A computed walk through a minibinder surface for glycine oxidase ThiO

The target is glycine oxidase ThiO from an unclassified member of the Acidobacteriota, and the sequence shown may be only one domain of it. Glycine oxidases use a flavin cofactor to oxidize glycine.

Target sequence: MHDVIVAGGGVIGLAVARELAGRGRSVLVIDSGASGAAASASSAAAGMLSPLSEAGESNPFFQLCMASLRIYRTWTDHLREESGIDPEYACPGLLYLASSAAAAAALQRRRDWQRDAGFAVEWAPPAEVRRIEPLLTLPAAGALLMRDEHHVTPRRLLSALRTSCIARNVEIQTGFRVHEILVSGNRVEGVRAGSERILGGAVVVSSGAWSSEIAGLQPRIPVYPRKGQILSLAAPGRSFRRMIRWEHAYFVPRKDGVLIVGATDEDAGFDASLTPAGVGGLLAAAQQISSHTAAFPILEMWTGFRPATPDGLPLIGRAELEQLFYATGHYRNGILLAPITASIVADLMEGREPEVPLGPYSPFRFQ

The site is a mixed surface. Target helices supply E82, S83 and the stretch from R155 to A167, which includes the positively charged R155, R156 and R162 as well as the nonpolar I166. Target strands add E171, I172 and T174, and loops add S32 to S35, G84, I85, N169, V170 and G175. A binder therefore meets both greasy patches and charged ones.

The binder is a 77-residue minibinder.

Starting sequence: MARVIQAIVDELEDRFDVEVNSVQNDRGDAVISLGPDDGLAAYRLNARGEIVLRAIERGNELARDFEDALEDALRRR

Predicted structure:
């Protein structure tokens, strides 16, 4: 019997489990396992840690992202120490391209509030864009350069987290799906996975896009899948130095010469298929950003399911049932939000008030 | 114990042509893992060289063969 059962072994679940074990709790992670093209959001992710490129304004969610980013380097350093695996945390910066005067005006308004807030951002006119990233061929009206945007390599991060969890005596069982919360009175007593009753003192729901399929949740939660198609190209040399964003498309250049091109965002349920419209759209966007990419060999194409919520914010907090906790619904920010989510859940289990306000992430906000 | 674990890591990297990572603590416990490009698998060893925990991507045949080779290498030492 474990003090805590963590339902789901993606980046959030493993981060929570690792933190709880580091605080002296016995932890069991139950994960259905990743296989085939229908990967979890964690394994499908490009690994962008890019809150500036996503924030049109400084709001509570932006502050949560920044809180996570402030502890990220120390967190990955400790993961590397414990696991021997480098998550490849890097700060290459991001160049957000504008292809119209209207897009340029919107990005300059974003530059203004971010500069006024003290971030290392600047506007690059078209000639400077070509100087900064010579292989770009989009006829840009300019770009927002955000110097303090980061990335990690998600498969290395997941491997480091799993290895660090085992180093801390976390038990991890794969091939199981938690489908029911076991309850006695108003308190959880464990989970059902398959035909097995697994007892535990507390339960954390971190099952990504599948979280709302668990029976017995109180309150019920509206987590649903947003399908993403993503691909990678073999980029010669140092084709791009920075992450690149244009409209909904992005490039993430990794140090091993892999260029991630993403991503679609589709209301398609759990349909894991790759489609000509999705893949072709990504390849077309890549060629518009840089016509040179037409010659880059395609390495991989895959899909993933983002755990979305109606307001786009995660569910992090206590449930109505005693000793039930939510840590899910992170959408495309699960990689970024993993360390702060882990800290919050662990603080709540200790009866502490987290320093981050949790009202916006309340599991009760949809009732 | 550090030299024994490193010798095993070197043997397994050569045999399977994969990245193998290891970390050891002062009590002789170790964690050995496959590199992330070859499937997700990690193994915790106690001070006696026994596998006491594992986390393996389901259906990973490389991880199964690797685990068997790891156990054999531990028994030889």
């Amino acid at each position: 019997m474990h003090d805590v059962i963590v339902a789901g072994g993606g980046v959030i679940g493993l981060a929570v489990a690792r933190e709880l074990a580091g605080r002296g709790r016995s932890v069991l992670v139950i994960d259905s396992g990743a296989s085939g093209a229908a990967a979890s959001a964690s394994s499908a992710a490009a690994g962008m840690l890019s809150p500036l490129s996503e924030a049109g304004e400084s709001n509570p969610f932006f502050q949560l992202c920044m809180a996570s980013l402030r502890i990220y380097r120390t967190w990955t350093d400790h993961l590397r120490e414990e696991s021997g695996i480098d998550p490849e945390y890097a700060c290459p910066g991001l160049l957000y391209l504008a292809s119209s005067a209207a897009a340029a005006a919107a990005l300059q308004r974003r530059r203004d509030w971010q500069r006024d807030a003290g971030f290392a951002v600047e506007w690059a006119p078209p000639a400077e864009v070509r100087r900064i990233e010579p292989l770009l061929t989009l006829p840009a009206a300019g770009a927002l350069l955000m110097r303090d945007e980061h990335h990690v390599t998600p498969r290395r991060l997941l491997s480091a987290l799993r290895t660090s969890c085992i180093a801390r005596n976390v038990e991890i069982q794969t091939g199981f799906r938690v489908h029911e919360i076991l309850v006695s009175g108003n308190r959880v007593e464990g989970v059902r996975a398959g035909s097995e009753r697994i007892l535990g003192g507390a339960v954390v729901v971190s099952s990504g896009a599948w979280s709302s399929e668990i029976a017995g949740l109180q309150p019920r939660i509206p987590v649903y899948p947003r399908k993403g198609q993503i691909l990678s190209l073999a980029a010669p040399g140092r084709s791009f130095r920075r992450m690149i964003r244009w409209e909904h498309a992005y490039f993430v250049p990794r140090k091993d010469g892999v260029l991630i091109v993403g991503a679609t965002d589709e209301d398609a349920g759990f349909d894991a298929s790759l489609t000509p419209a999705g893949v072709g759209g990504l390849l077309a966007a890549a060629q518009q950003i840089s016509s040179h990419t037409a010659a880059f060999p395609i390495l991989e194409m895959w899909t993933g399911f983002r755990p979305a919520t109606p307001d786009g914010l995660p569910l992090i907090g206590r449930a109505e049932l005693e000793q039930l906790f939510y840590a899910t619904g992170h959408y495309r920010n699960g990689i970024l939000l993993a360390p702060i989510t882990a800290s919050i859940v662990a603080d709540l289990m200790e009866g502490r008030e987290p320093e981050v306000p949790l009202g916006p992430y309340s599991p009760f906000r949809f009732q | 114990m550090a030299r024994v674990i490193q010798a095993i890591v070197d043997e397994l990297e050569d045999r399977f042509d994969v990245e193998v990572n290891s970390v050891q603590n002062d009590r002789g416990d170790a964690v050995i893992s496959l590199g992330p490009d070859d499937g997700l698998a990690a193994y915790r060893l106690n001070a006696r060289g026994e596998i006491v925990l594992r986390a393996i991507e389901r259906g990973n045949e490389l991880a199964r063969d690797f685990e068997d080779a790891l156990e054999d290498a531990l028994r030889r030492r």

Every structure and every binding effect described here is computed; none has been measured in a laboratory. Each design is compared with the parent sequence, meaning the best design so far by prediction.

1. The first design carries the mutation P36R, in a binder loop. The mutation is predicted to weaken affinity for the target. In the parent sequence, P36 packs against target residues R155, R156 and S159. R36 keeps only a hydrogen bond from its backbone to S159, and the binder's E19 loses its salt bridge with R156. A likely reason is that a positive side chain is poorly suited to a spot beside two target arginines. P36 stays.

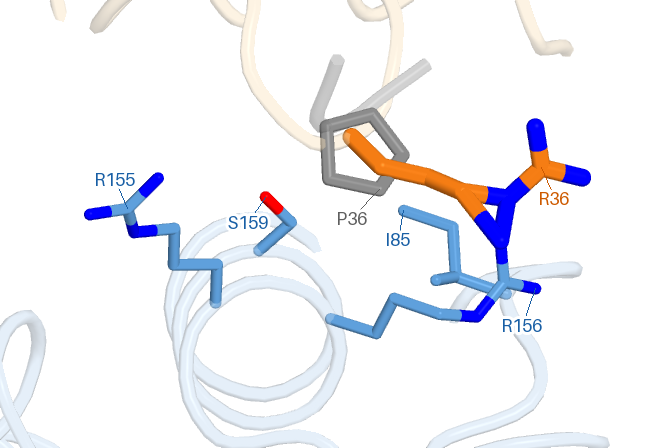
Close-up of P36R, with the old side chain in gray, the new one in orange and target residues I85, R155, R156 and S159 in blue. Here and below, any dashes link polar atoms that lie close in one sampled model; the discussion ignores those that don't recur across predictions.

2. The next design tests L53A, on the binder's fourth strand. It is predicted to bind more weakly than the parent sequence. L53 lies against target residues I166, N169 and E171, whereas A53 reaches only I166. The smaller side chain probably gives up too much contact. L53 stays.

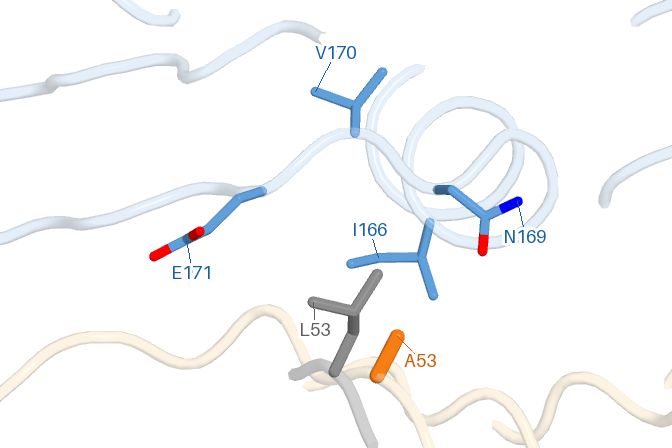
Close-up of L53A with target residues I166, N169, V170 and E171.

3. This design changes a loop residue through L40F. In the L40F variant, recognition of the target is predicted to improve over the parent sequence. L40 packs on target residues S159 and R162; F40 keeps R162 and exchanges S159 for I172. The larger aromatic ring plausibly gains from meeting a nonpolar isoleucine. L40F is carried forward.

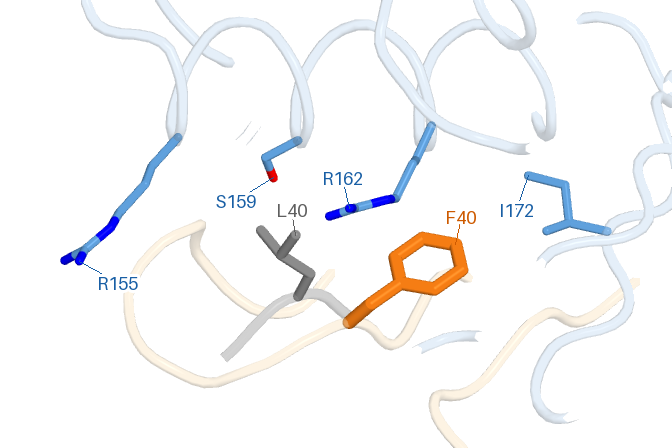
Close-up of L40F with target residues R155, S159, R162 and I172.

4. Two mutations come together here, P36T in the loop and L53Q on strand 4. Per the model, binding moves downward relative to the parent sequence. T36 has no lasting contact with the target, where P36 packs on R156. Q53 holds on to I166 but loses N169. Elsewhere, the binder's F40 swaps I172 for S159. Both positions lose contact, so the pair cannot be separated, and neither mutation is kept.

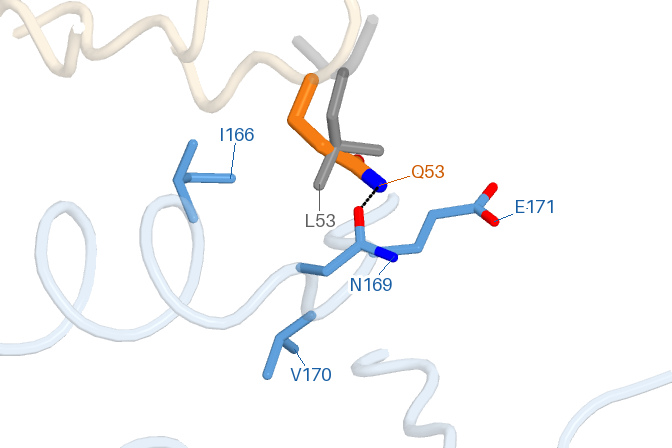
Close-up of L53Q with target residues I166, N169, V170 and E171.

5. The mutation Y43F, on strand 3, removes a single hydroxyl group. It is predicted to improve affinity for the target. Both Y43 and F43 graze target residue I166 only lightly, and F40 even loses its contact with I172. The contacts do not explain the gain; at most, a less polar ring may be more at ease near an isoleucine. Y43F is carried forward.

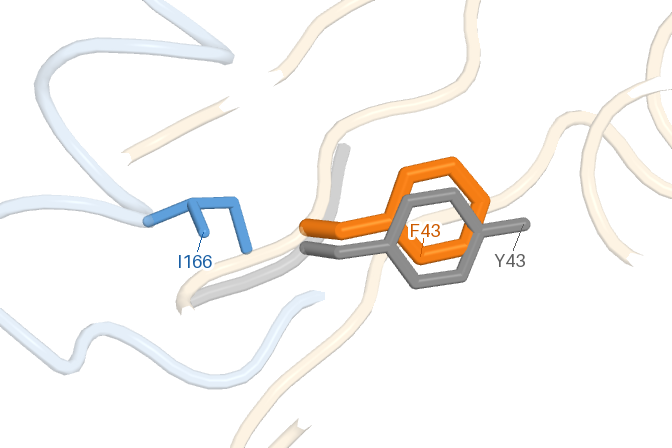
Close-up of Y43F with target residue I166.

6. This design combines A42I, on strand 3, with R58K, in a loop. It is predicted to bind much more weakly than the parent sequence. I42 touches more of the target than A42 does, adding R162 and I172 to I166. K58, however, loses everything R58 has: a backbone hydrogen bond to T174 and packing on G175. The binder also shifts on the target, and E19 loses its salt bridge with R156. Which mutation causes the shift cannot be told, and neither is kept.

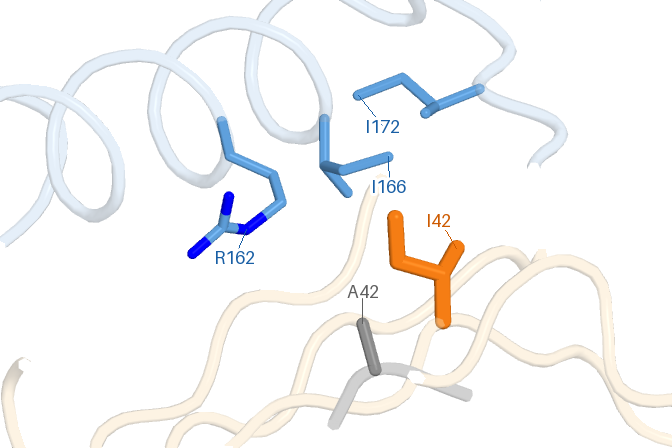
Close-up of A42I, with the old binder laid onto the new pose, and target residues R162, I166 and I172.

7. Here A42V, on strand 3, is paired with L53H, on strand 4. In this variant, recognition of the target is predicted to improve over the parent sequence. V42 packs on I166, as A42 does. H53 keeps E171 but gives up I166 and N169. Around them, V31 gains I166, P36 gains S159, and the backbone of R58 forms a hydrogen bond with the backbone of G33. The gain belongs to the pair, with no way to divide it. Both mutations are carried forward.

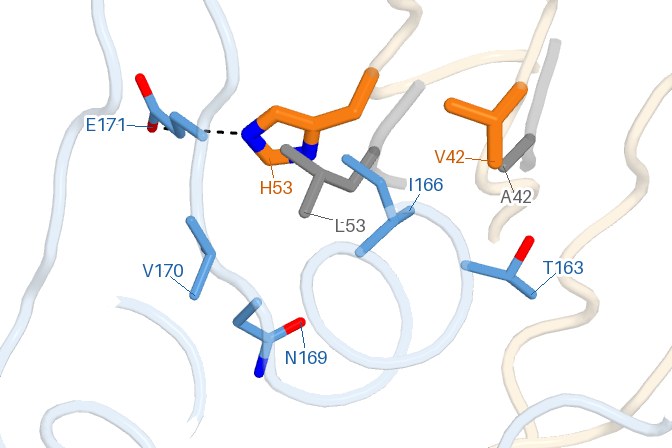
Close-up of L53H and A42V with target residues T163, I166, N169, V170 and E171.

8. The loop residue at position 58 changes again, this time through R58I. Per the model, binding moves upward relative to the parent sequence. The side chain of R58 makes a hydrogen bond to the backbone of G175, which I58 cannot make. I58 instead packs on T174 and G175 as well as G33, and the backbone hydrogen bond with G33 survives. Nonpolar packing seems to more than repay the lost polar contact. R58I is carried forward.

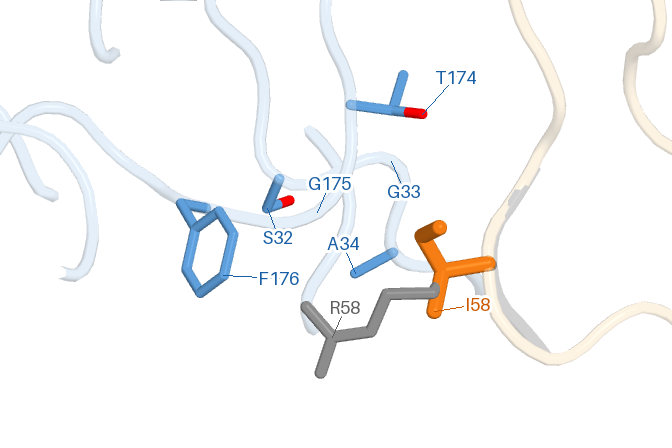
Close-up of R58I with target residues S32, G33, A34, T174, G175 and F176.

9. N25D, on strand 1, replaces a neutral side chain with an acidic one of similar size. It is predicted to leave affinity for the target about as it was. N25 packs on A167 and makes a hydrogen bond to its backbone; D25 has no lasting contact. Meanwhile, the binder's R44 gains a hydrogen bond to N169, which may offset the loss. With no predicted advantage, N25 stays.

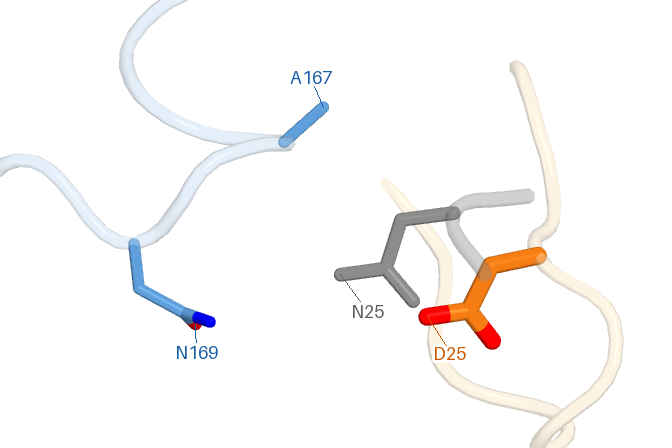
Close-up of N25D with target residues A167 and N169.

10. P36E returns to the loop facing the target's arginines, now with a negative charge. This design is predicted to bind much more weakly than the parent sequence. E36 does form a salt bridge with R156 and still packs on R155 and R156, but it loses S159, and N25 loses its contacts with A167. The new salt bridge evidently does not make up for losing the proline, though the contacts do not account for so large a drop. P36 stays.

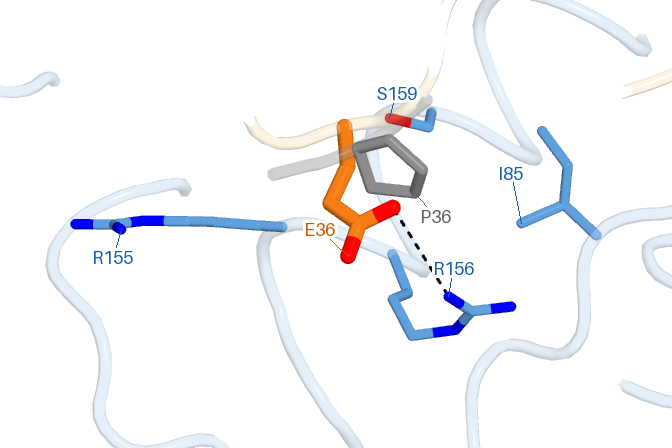
Close-up of P36E with target residues I85, R155, R156 and S159.

11. A55F, on strand 4, puts a large ring where a small side chain sits. In this variant, recognition of the target is predicted to be poorer than in the parent sequence. A55 packs only on I172, while F55 touches R162, I166, I172 and T174. Yet N25 loses A167 and V31 loses I166. The added bulk may disturb its neighbors more than its own contacts help. A55 stays.

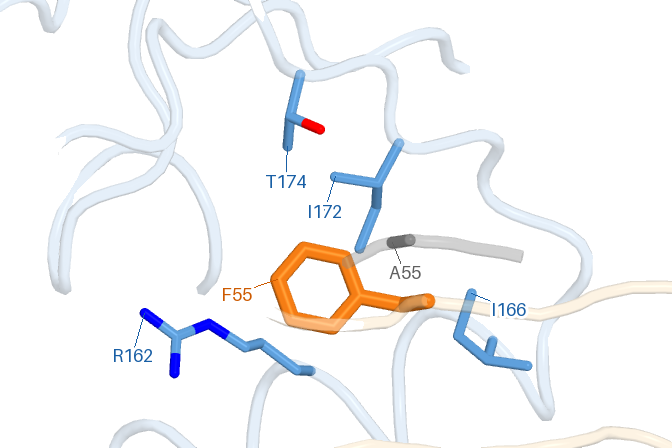
Close-up of A55F with target residues R162, I166, I172 and T174.

12. N21I, on strand 1, exchanges a polar side chain for a nonpolar one. Per the model, binding moves sharply downward relative to the parent sequence. Both N21 and I21 pack on I85, so the direct contact looks unchanged. The binder shifts, however: V23 loses E82, and V31 loses A167. The contacts do not show why this mutation brings on the shift. N21 stays.

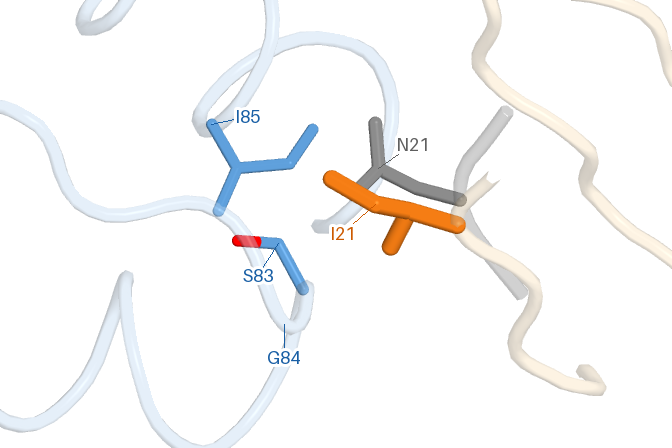
Close-up of N21I with target residues S83, G84 and I85.

13. The last design pairs R27D, in a loop, with V42T, on strand 3. It is predicted to bind about as strongly as the parent sequence. D27 keeps the hydrogen bond to N169 that R27 makes, and T42 still packs on I166. Valine and threonine are close in size, which may be why that contact persists. Neither mutation is carried forward.

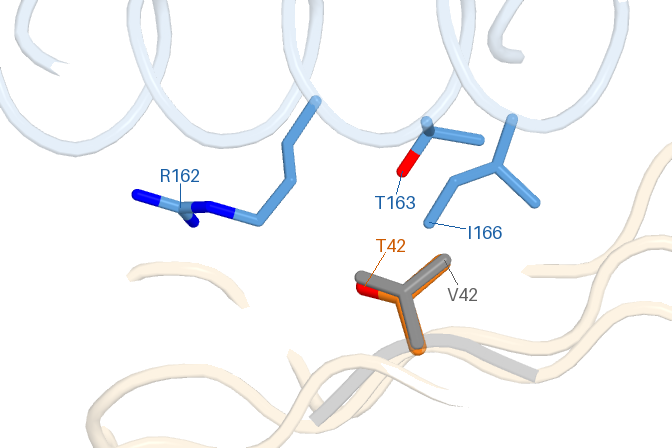
Close-up of V42T with target residues R162, T163 and I166.

The best design overall is thus the parent sequence left after R58I. It differs from the start by L40F, A42V, Y43F, L53H and R58I, and it is predicted to bind far more strongly than the starting sequence, through an interface modelled with confidence.

Final sequence: MARVIQAIVDELEDRFDVEVNSVQNDRGDAVISLGPDDGFAVFRLNARGEIVHRAIEIGNELARDFEDALEDALRRR

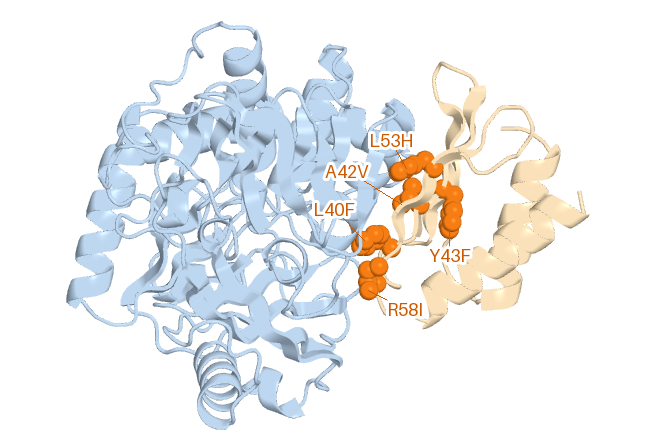
The whole final complex, with the target in pale blue, the binder in pale orange and the side chains that differ from the start as orange spheres.

What does this target want from a binder? Beside R155, R156 and S159, the predictions favor proline at position 36: arginine and glutamate both do worse there, so neither charge is a remedy, and threonine does worse in company with L53Q. Around R162, they favor an aromatic phenylalanine at position 40. Next to G33, T174 and G175, they favor a nonpolar isoleucine at position 58; lysine appears only in a poor pair with A42I.

Over I166 and I172, size needs care. Position 55 should stay small, since phenylalanine is predicted to weaken binding. Position 42 does well with valine, and threonine seems tolerated, but both were tested in pairs, as was the poorly predicted isoleucine. At position 53, alanine appears too small, while histidine is supported only together with A42V. Phenylalanine at 43 is favored over tyrosine, for reasons the contacts leave open.

At the edge near I85, asparagine at position 21 is worth keeping. Position 25 appears more forgiving, as aspartate changes little. The broad lesson is to avoid judging a mutation by its new contacts alone: A55F and P36E both gain some, yet both are predicted to bind more weakly.